# Side-chain swaps in a minibinder against UPF0125 protein CGU29_11225

The target is UPF0125 protein CGU29_11225, from Pseudomonadota.

Target sequence: MKIEVIYAGRQRQAIVAVNVEDDASIEAAIRKSGILQQFPEIDLASQKVGIFGKPKPLDTLLKAGDRIEIYRPAMAGARKRSGGDEADSE

Starting binder sequence: QRVRFVSVLFVARVGDRFIVQLQDEEGYEHPRVFDSAEAVERALRGLLEANEEISPAQVRRVLAELERLR

The two are predicted to dock like this:
């Protein structure tokens, strides 16, 4: 079945079509699509994903025509801009 | 349960389609895919009318970016 995977970084964006088995998960489709190689900044352990605007667990089973969205957290950019928050403080 | 968007960040062209990046109240950035520039315009104007937190200036800027991509 045909699935689309979407990611939008600040400078580059992609919509990648992938064919997967009928009972494939979101994670399986993302990994097969090659989008993780195109965007090394994606870390599925820490980023949310969704389908048609609704957040979903990575082990969600797909339906034909689903469009997977990989969300960016803004906090990662804000923390890196701070630069000095490398130690826990009380 | 409804996602509330507070910012429109940018629009980009990907092949024959467009991605609009929206930011929610928690800071997450959501890509939305549209099949045409007209669909993007309708979506952005609808967000303005439905959501006071969306700035008209942000929408105007993104619509200007869209015109360069047509």
């Amino acid at each position: 079945m045909k699935i689309e995977v979407i990611y939008a970084g600040r400078q580059r964006q992609a919509i990648v079509a992938v064919n997967v088995e009928d009972d494939a998960s979101i994670e399986a489709a993302i990994r097969k699509s090659g989008i993780l190689q195109q965007f090394p900044e994606i870390d599925l352990a820490s980023q949310k994903v969704g389908i048609f605007g609704k957040p979903k667990p990575l082990d969600t089973l797909l339906k034909a025509g689903d469009r997977i969205e990989i969300y960016r957290p803004a906090m990662a950019g804000a923390r890196k801009r701070s630069g000095g928050d490398e130690a826990d403080s009380e | 349960q409804r996602v509330r968007f507070v910012s429109v960040l940018f629009v980009a062209r990907v092949g024959d389609r467009f991605i609009v990046q929206l930011q929610d109240e928690e800071g997450y950035e959501h890509p939305r895919v549209f099949d045409s520039a007209e669909a993007v315009e309708r979506a952005l104007r609808g967000l303005l009318e439905a959501n006071e937190e969306i700035s008209p200036a942000q929408v105007r800027r993104v619509l200007a970016e869209l015109e360069r991509l047509r």

All structures and binding outcomes described here are computed predictions, not measurements.

## Phe10Gln and Pro31Ser

Far weaker binding is computed for the binder with glutamine in place of Phe10 and serine in place of Pro31. In the starting design, Phe10 rests against target Gln13, and Pro31, on the binder's third strand, sits among target Ile6, Glu69 and Tyr71. The variant has no reliable placement, perhaps because both swaps remove nonpolar surface, and the starting design stands.

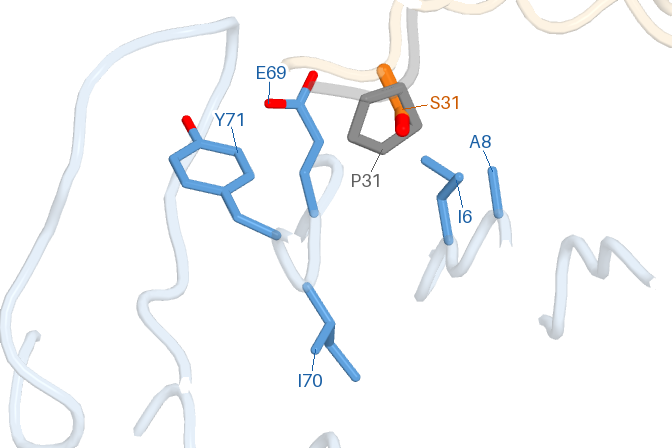
Serine (orange) in place of Pro31 (gray), with target Ile6, Glu69 and Tyr71 in blue. Throughout, dashed lines are the polar contacts of just the one model drawn; the text follows the consensus of the predictions, so the two can differ.

## Tyr28Trp

With tryptophan in place of Tyr28, the binder is predicted to bind more tightly. The tyrosine, on the third strand, meets target Lys48 and Pro73; tryptophan keeps these and reaches Gln47, Tyr71, Arg72 and Ala74. Its larger ring probably buries more of these target loops. This variant becomes the best design so far.

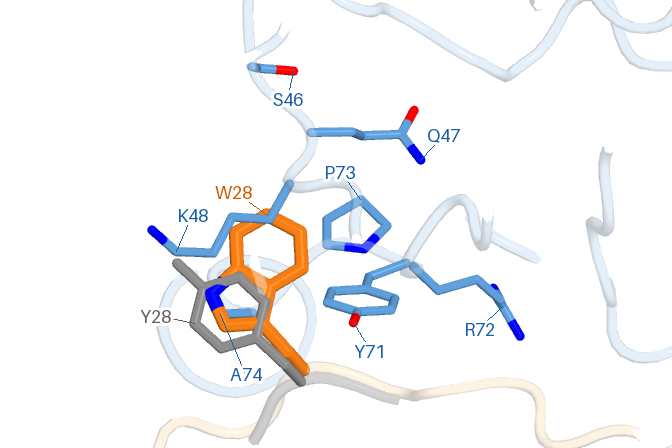
Tryptophan in place of Tyr28, beside target Gln47, Lys48 and Tyr71 through Ala74.

## Glu26Arg, Glu29Leu and Pro31Lys

As long as it carries arginine in place of Glu26, leucine in place of Glu29 and lysine in place of Pro31, the binder is expected to fall far short of the best design so far. No dependable complex emerges. Leucine cannot reproduce Glu29's salt bridge to target Arg72, and added positive charge may be unwelcome near that arginine and target Lys48.

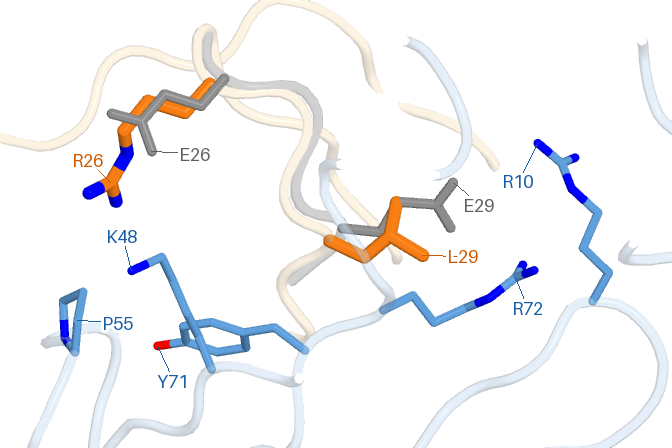
Leucine in place of Glu29 and arginine in place of Glu26, overlaid on the earlier pose near target Lys48 and Arg72.

## Arg17Glu and Gly27Val

Taken together, glutamate in place of Arg17 and valine in place of Gly27 appear to disfavor predicted binding strongly. Arg17, on the second strand, forms a salt bridge with target Glu4, which glutamate might repel. Gly27 only grazes target Pro73 and Ala74. The variant's position is too uncertain to show what either new residue does.

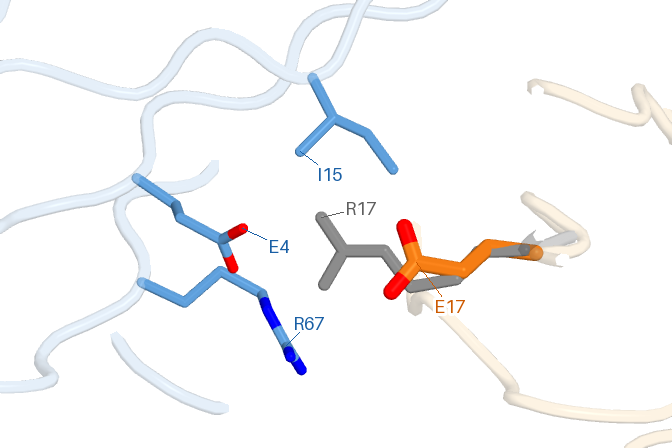
Glutamate in place of Arg17, overlaid on the earlier pose near target Glu4, Ile15 and Arg67.

## Ala12Thr, Gly27Val and Val33Asp

Much weaker binding is computed for threonine in place of Ala12, valine in place of Gly27 and aspartate in place of Val33. Yet Thr12 gains a hydrogen bond to target Gln13, Val27 a backbone hydrogen bond to target Ala74, and Asp33 a salt bridge to target Arg67. Meanwhile, position 33 loses target Ile15, and binder Phe10 leaves target Gln13. Holding a charge against the target's nonpolar Ile6 may cost more than the new bonds repay.

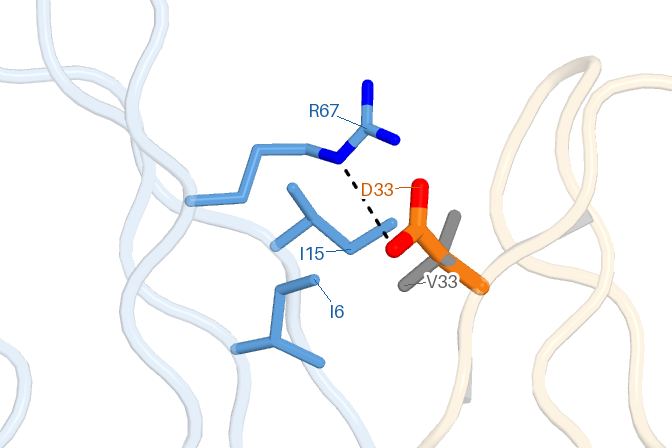
Aspartate in place of Val33, with target Ile6, Ile15 and Arg67.

## Val3Pro

With proline in place of Val3, the binder is predicted to bind about as before. Valine, in a loop, leans on target Pro55, whereas proline only brushes Pro55 and Gly53. Binder Val14 also loses target Gln13. These contacts seem to matter little here, and the swap is not kept.

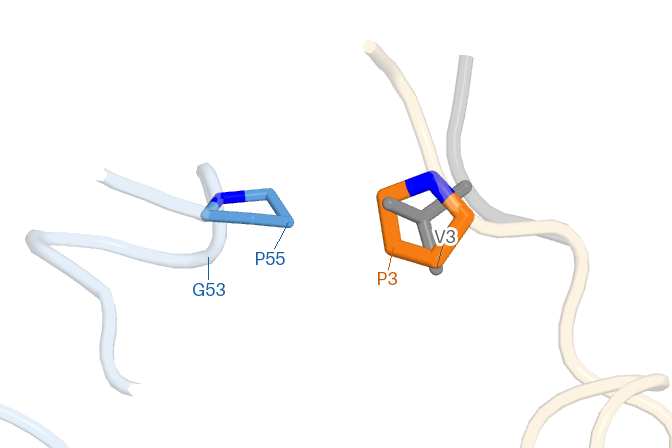
Proline in place of Val3, near target Gly53 and Pro55.

## Gly27Ala and Val33Lys

Carrying alanine in place of Gly27 and lysine in place of Val33, the binder is expected to trail the best design so far by a wide margin. It cannot be placed with confidence. Val33 fits against target Ile6, Ile15 and Arg67, where lysine would presumably face both nonpolar surface and a like charge. Losing glycine's flexibility may contribute too.

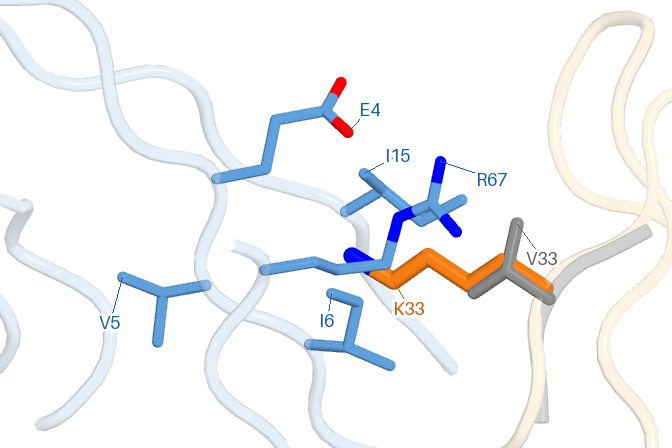
Lysine in place of Val33, overlaid on the earlier pose near target Ile6, Ile15 and Arg67.

## Leu9Pro, Glu25Asp and Trp28Tyr

As a set, proline in place of Leu9, aspartate in place of Glu25 and tyrosine in place of Trp28 appear to disfavor predicted binding. The smaller ring keeps target Lys48, Tyr71 and Pro73 but gives up Gln47, Arg72 and Ala74, consistent with tryptophan's earlier advantage. Neither Pro9 nor Asp25 has a lasting target contact, though proline could disturb the binder's first strand.

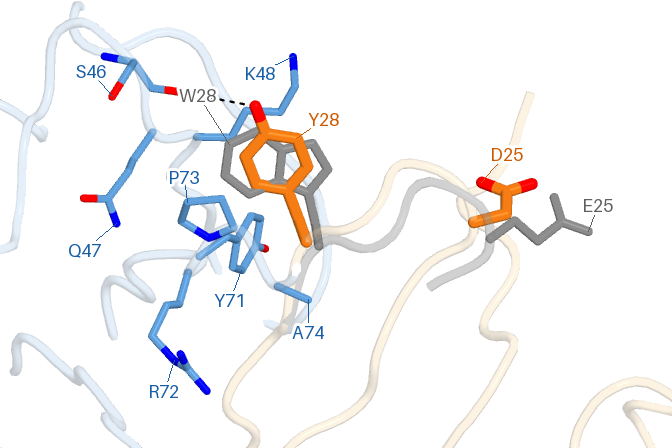
Tyrosine in place of Trp28 and aspartate in place of Glu25, with target Lys48, Tyr71 and Pro73.

## Phe5Tyr and Gln23Leu

Tighter binding is computed for tyrosine in place of Phe5 and leucine in place of Gln23. Neither original residue touches the target consistently. Now Tyr5, in a loop, grazes target Gly53, and Leu23, on the second strand, grazes target Ala74. The benefit may be indirect: binder Glu29 settles against target Ala74 and binder Arg32 against target Gly53, although binder Val14 leaves target Gln13. Both swaps are carried forward.

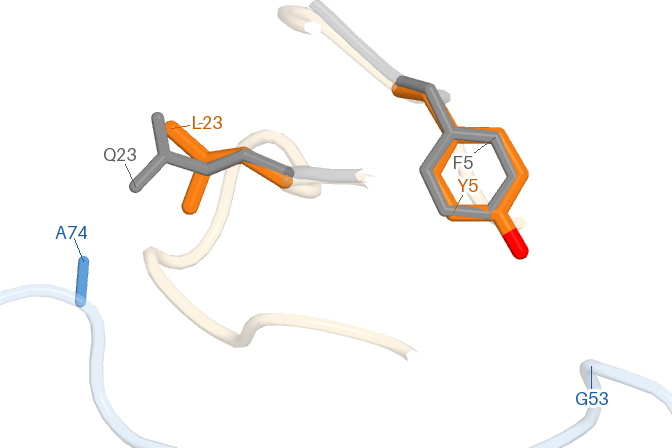
Leucine in place of Gln23 and tyrosine in place of Phe5, with target Gly53 and Ala74.

## Arg17Trp, His30Leu and Pro31Lys

With tryptophan in place of Arg17, leucine in place of His30 and lysine in place of Pro31, the binder is predicted to bind far more loosely. No credible bound arrangement results. The swaps remove the charge that pairs with target Glu4 and replace the histidine and proline rings lying against target Tyr71; any of these losses could matter.

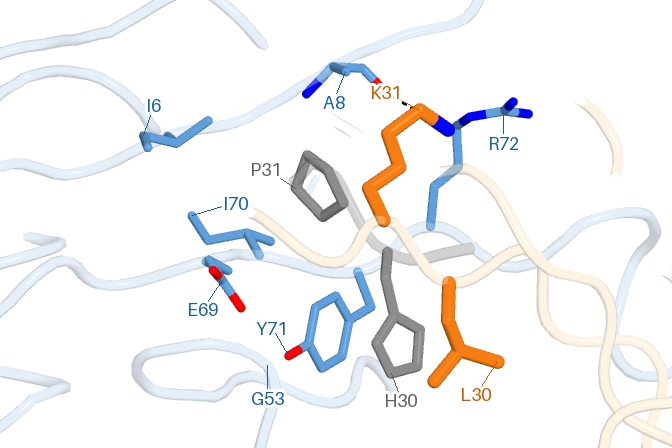
Lysine in place of Pro31 and leucine in place of His30, with target Ile6, Glu69 and Tyr71.

## Gln1Ile, Val14Lys and Arg17Tyr

As long as it includes isoleucine in place of Gln1, lysine in place of Val14 and tyrosine in place of Arg17, the binder is expected to underperform the best design so far. Positions 14 and 17 still meet target Ile15, and gain hydrogen bonds to the target's Gln13 backbone and Arg67, respectively. These may not compensate for the lost salt bridge to target Glu4. Position 1 gives up only a faint contact with target Pro55.

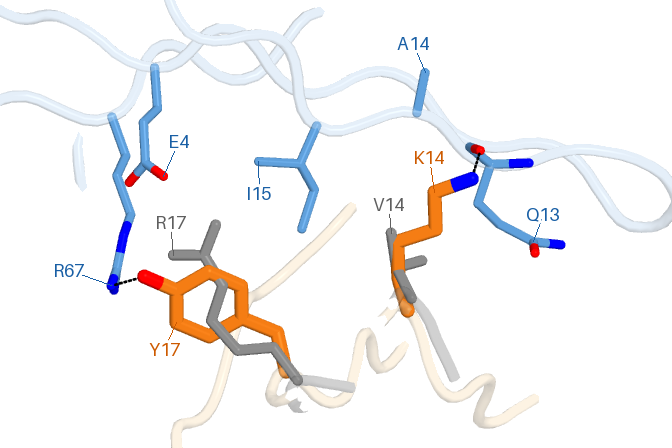
Tyrosine in place of Arg17 and lysine in place of Val14, with target Glu4, Gln13, Ile15 and Arg67.

## Glu26Asp, Glu29Gln and Pro31Val

Taken together, aspartate in place of Glu26, glutamine in place of Glu29 and valine in place of Pro31 appear to weaken predicted binding greatly. The shorter Asp26 loses the salt bridge to target Lys48. Neutral Gln29 trades the one to target Arg72 for hydrogen bonds to that residue and the backbone of target Ala74. Val31 picks up target Ala8 but loses Tyr71. Charge pairing and exact shape may both count here.

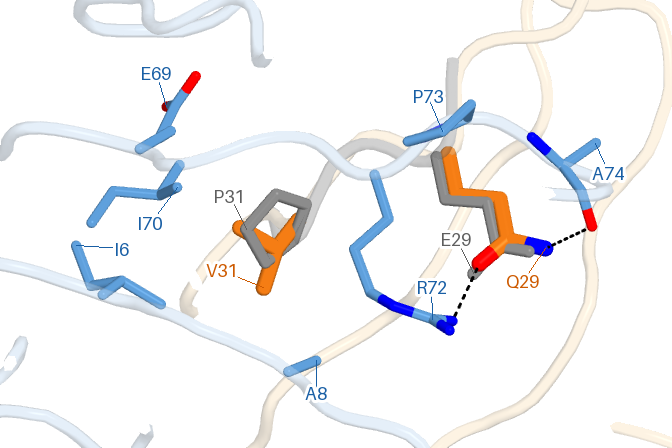
Glutamine in place of Glu29 and valine in place of Pro31, with target Ile6, Ala8, Arg72 and Ala74.

## Ser7Ala and His30Arg

Essentially unaltered binding is computed for alanine in place of Ser7 and arginine in place of His30. Position 7 stays out of steady contact. Arg30 keeps histidine's packing against target Tyr71 and adds hydrogen bonds to it and to the target's Gly53 backbone. Losses elsewhere may cancel this gain: binder Val3 leaves target Pro55, and binder Arg32 leaves target Gly53 and Glu69. Neither swap is kept.

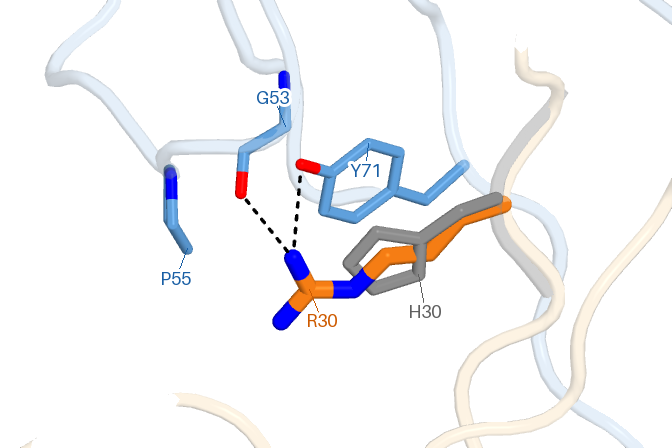
Arginine in place of His30, with target Gly53, Pro55 and Tyr71.

## Tyr5Phe and Leu9Ala

With phenylalanine in place of Tyr5 and alanine in place of Leu9, the binder is predicted to bind more loosely. Their light contacts, with target Gly53 and Arg10 respectively, disappear. Binder Arg32 also loses target Gly53 and its salt bridge to Glu69, suggesting that peripheral residues can influence how the binder sits.

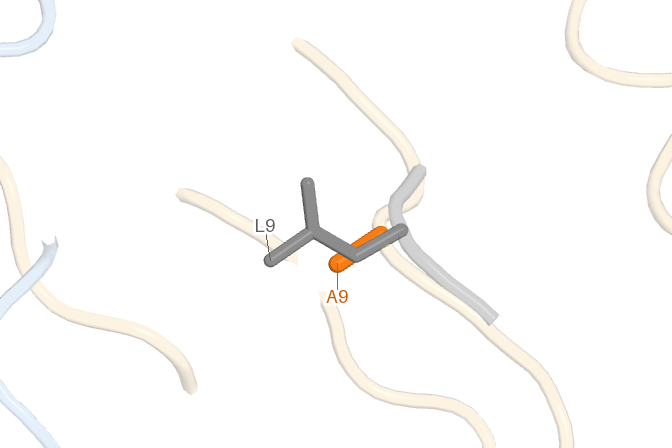
Alanine in place of Leu9, with no target residue near enough to draw.

## Tyr5Val, Phe10Val and Arg17Tyr

Carrying valine in place of both Tyr5 and Phe10, and tyrosine in place of Arg17, the binder is expected to lag far behind the best design so far. Val5 no longer reaches target Gly53, nor Val10 target Gly9 and Arg10. Tyr17 keeps target Ile15 but loses Glu4. Binder Gln21 and Arg32 also lose polar contacts, and new packing elsewhere apparently cannot cover such widespread losses.

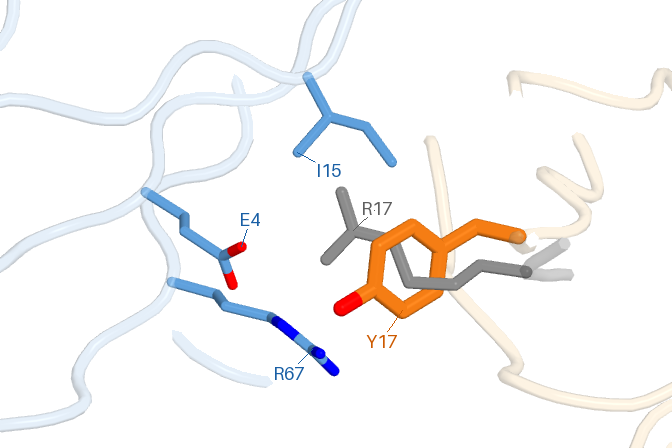
Tyrosine in place of Arg17, with target Glu4, Ile15 and Arg67.

## Trp28Thr, Glu29Val and Pro31Ile

As a group, threonine in place of Trp28, valine in place of Glu29 and isoleucine in place of Pro31 appear to disfavor predicted binding heavily. Of tryptophan's broad footprint, threonine retains only target Tyr71. Val29 keeps the backbone hydrogen bond to target Arg72 but not the salt bridge, while Ile31 meets the same residues as proline. All these side chains suit strands, so strand preference alone seems insufficient.

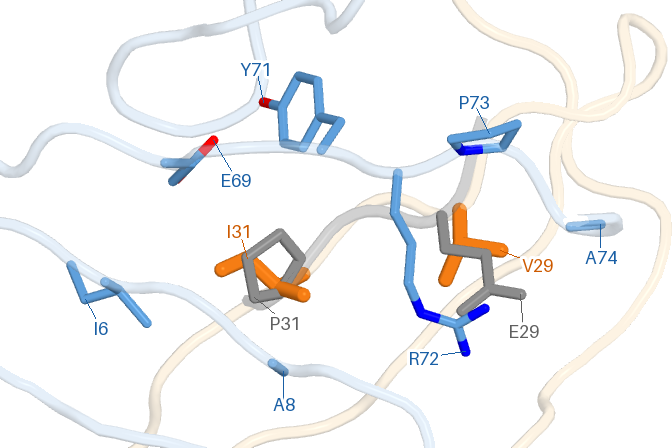
Isoleucine in place of Pro31 and valine in place of Glu29, with target Ile6, Glu69, Tyr71 and Arg72.

## Val3Pro, Arg32Thr and Ser55Thr

Tighter binding is computed for proline in place of Val3 and threonine in place of both Arg32 and Ser55. Pro3 rests on target Pro55 as valine did, Thr32 gives up target Gly53 and Glu69, and binder position 55 remains without steady contact. Binder Arg2 gains a hydrogen bond to the backbone of target Phe52, which may help, but the contacts do not fully explain the result. The swaps are kept together.

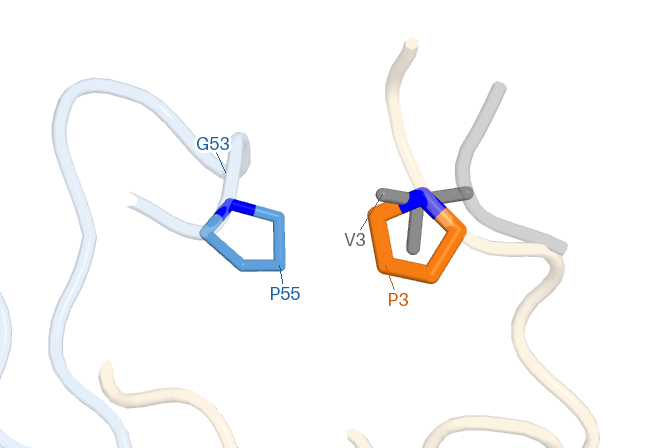
Proline in place of Val3, beside target Gly53 and Pro55.

## Pro3His, Pro31Lys and Val33Phe

With histidine in place of Pro3, lysine in place of Pro31 and phenylalanine in place of Val33, the binder is predicted to bind much more loosely. Before the swaps, Pro3 touches target Pro55, and Pro31 and Val33 share target Ile6; afterward, no placement is trustworthy. Added charge and bulk may overcrowd the patch around that isoleucine.

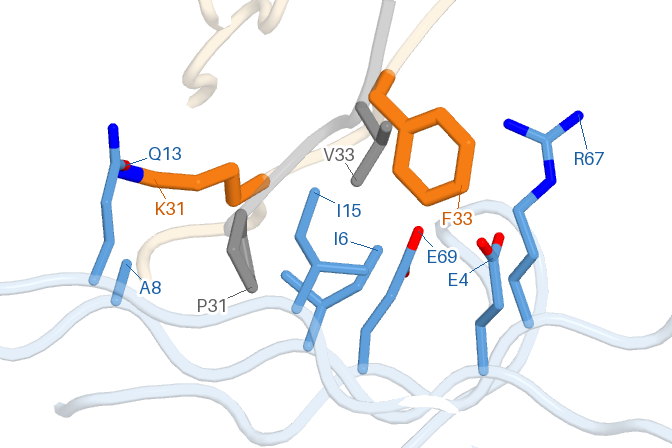
Lysine in place of Pro31 and phenylalanine in place of Val33, with target Ile6, Ile15, Arg67 and Glu69.

## What the target wants from a binder

The best design overall carries Pro3, Tyr5, Leu23, Trp28, Thr32 and Thr55. It is predicted to bind far better than the starting design, through a confidently modelled interface.

Final binder sequence: QRPRYVSVLFVARVGDRFIVQLLDEEGWEHPTVFDSAEAVERALRGLLEANEEITPAQVRRVLAELERLR

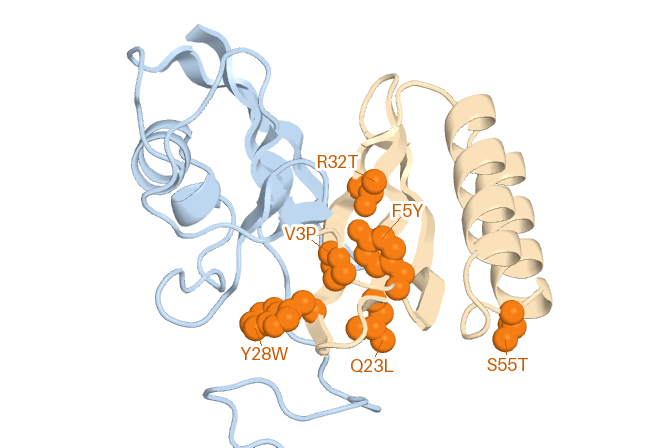
The final complex, with the target pale blue, the binder pale orange and the changed side chains as orange spheres.

The predictions favor an interface built on the binder's third strand. Position 28 does best with a broad aromatic ring against target Gln47, Lys48 and Tyr71 through Pro73; tryptophan there is the only gain traced to a single swap. Beside it, they favor Glu29 pairing with target Arg72 through both backbone and charge, and compact, nonpolar Pro31 and Val33 around target Ile6. Position 30 appears to accept histidine or arginine against target Tyr71.

On the other strands, the favored design keeps Arg17 paired with target Glu4, nonpolar Val14 and Ile19 against target Ile15, aromatic Phe10 against target Gly9 and Arg10, and Gln21 hydrogen-bonded to the backbone of target Ala8.

The predictions disfavor variants that replace Pro31 or Gly27, shrink Trp28, put charge or bulk at position 33, or remove the salt bridges of Arg17 and Glu29, even when new hydrogen bonds form. Those swaps always come with others, so each one's share of the loss remains an inference.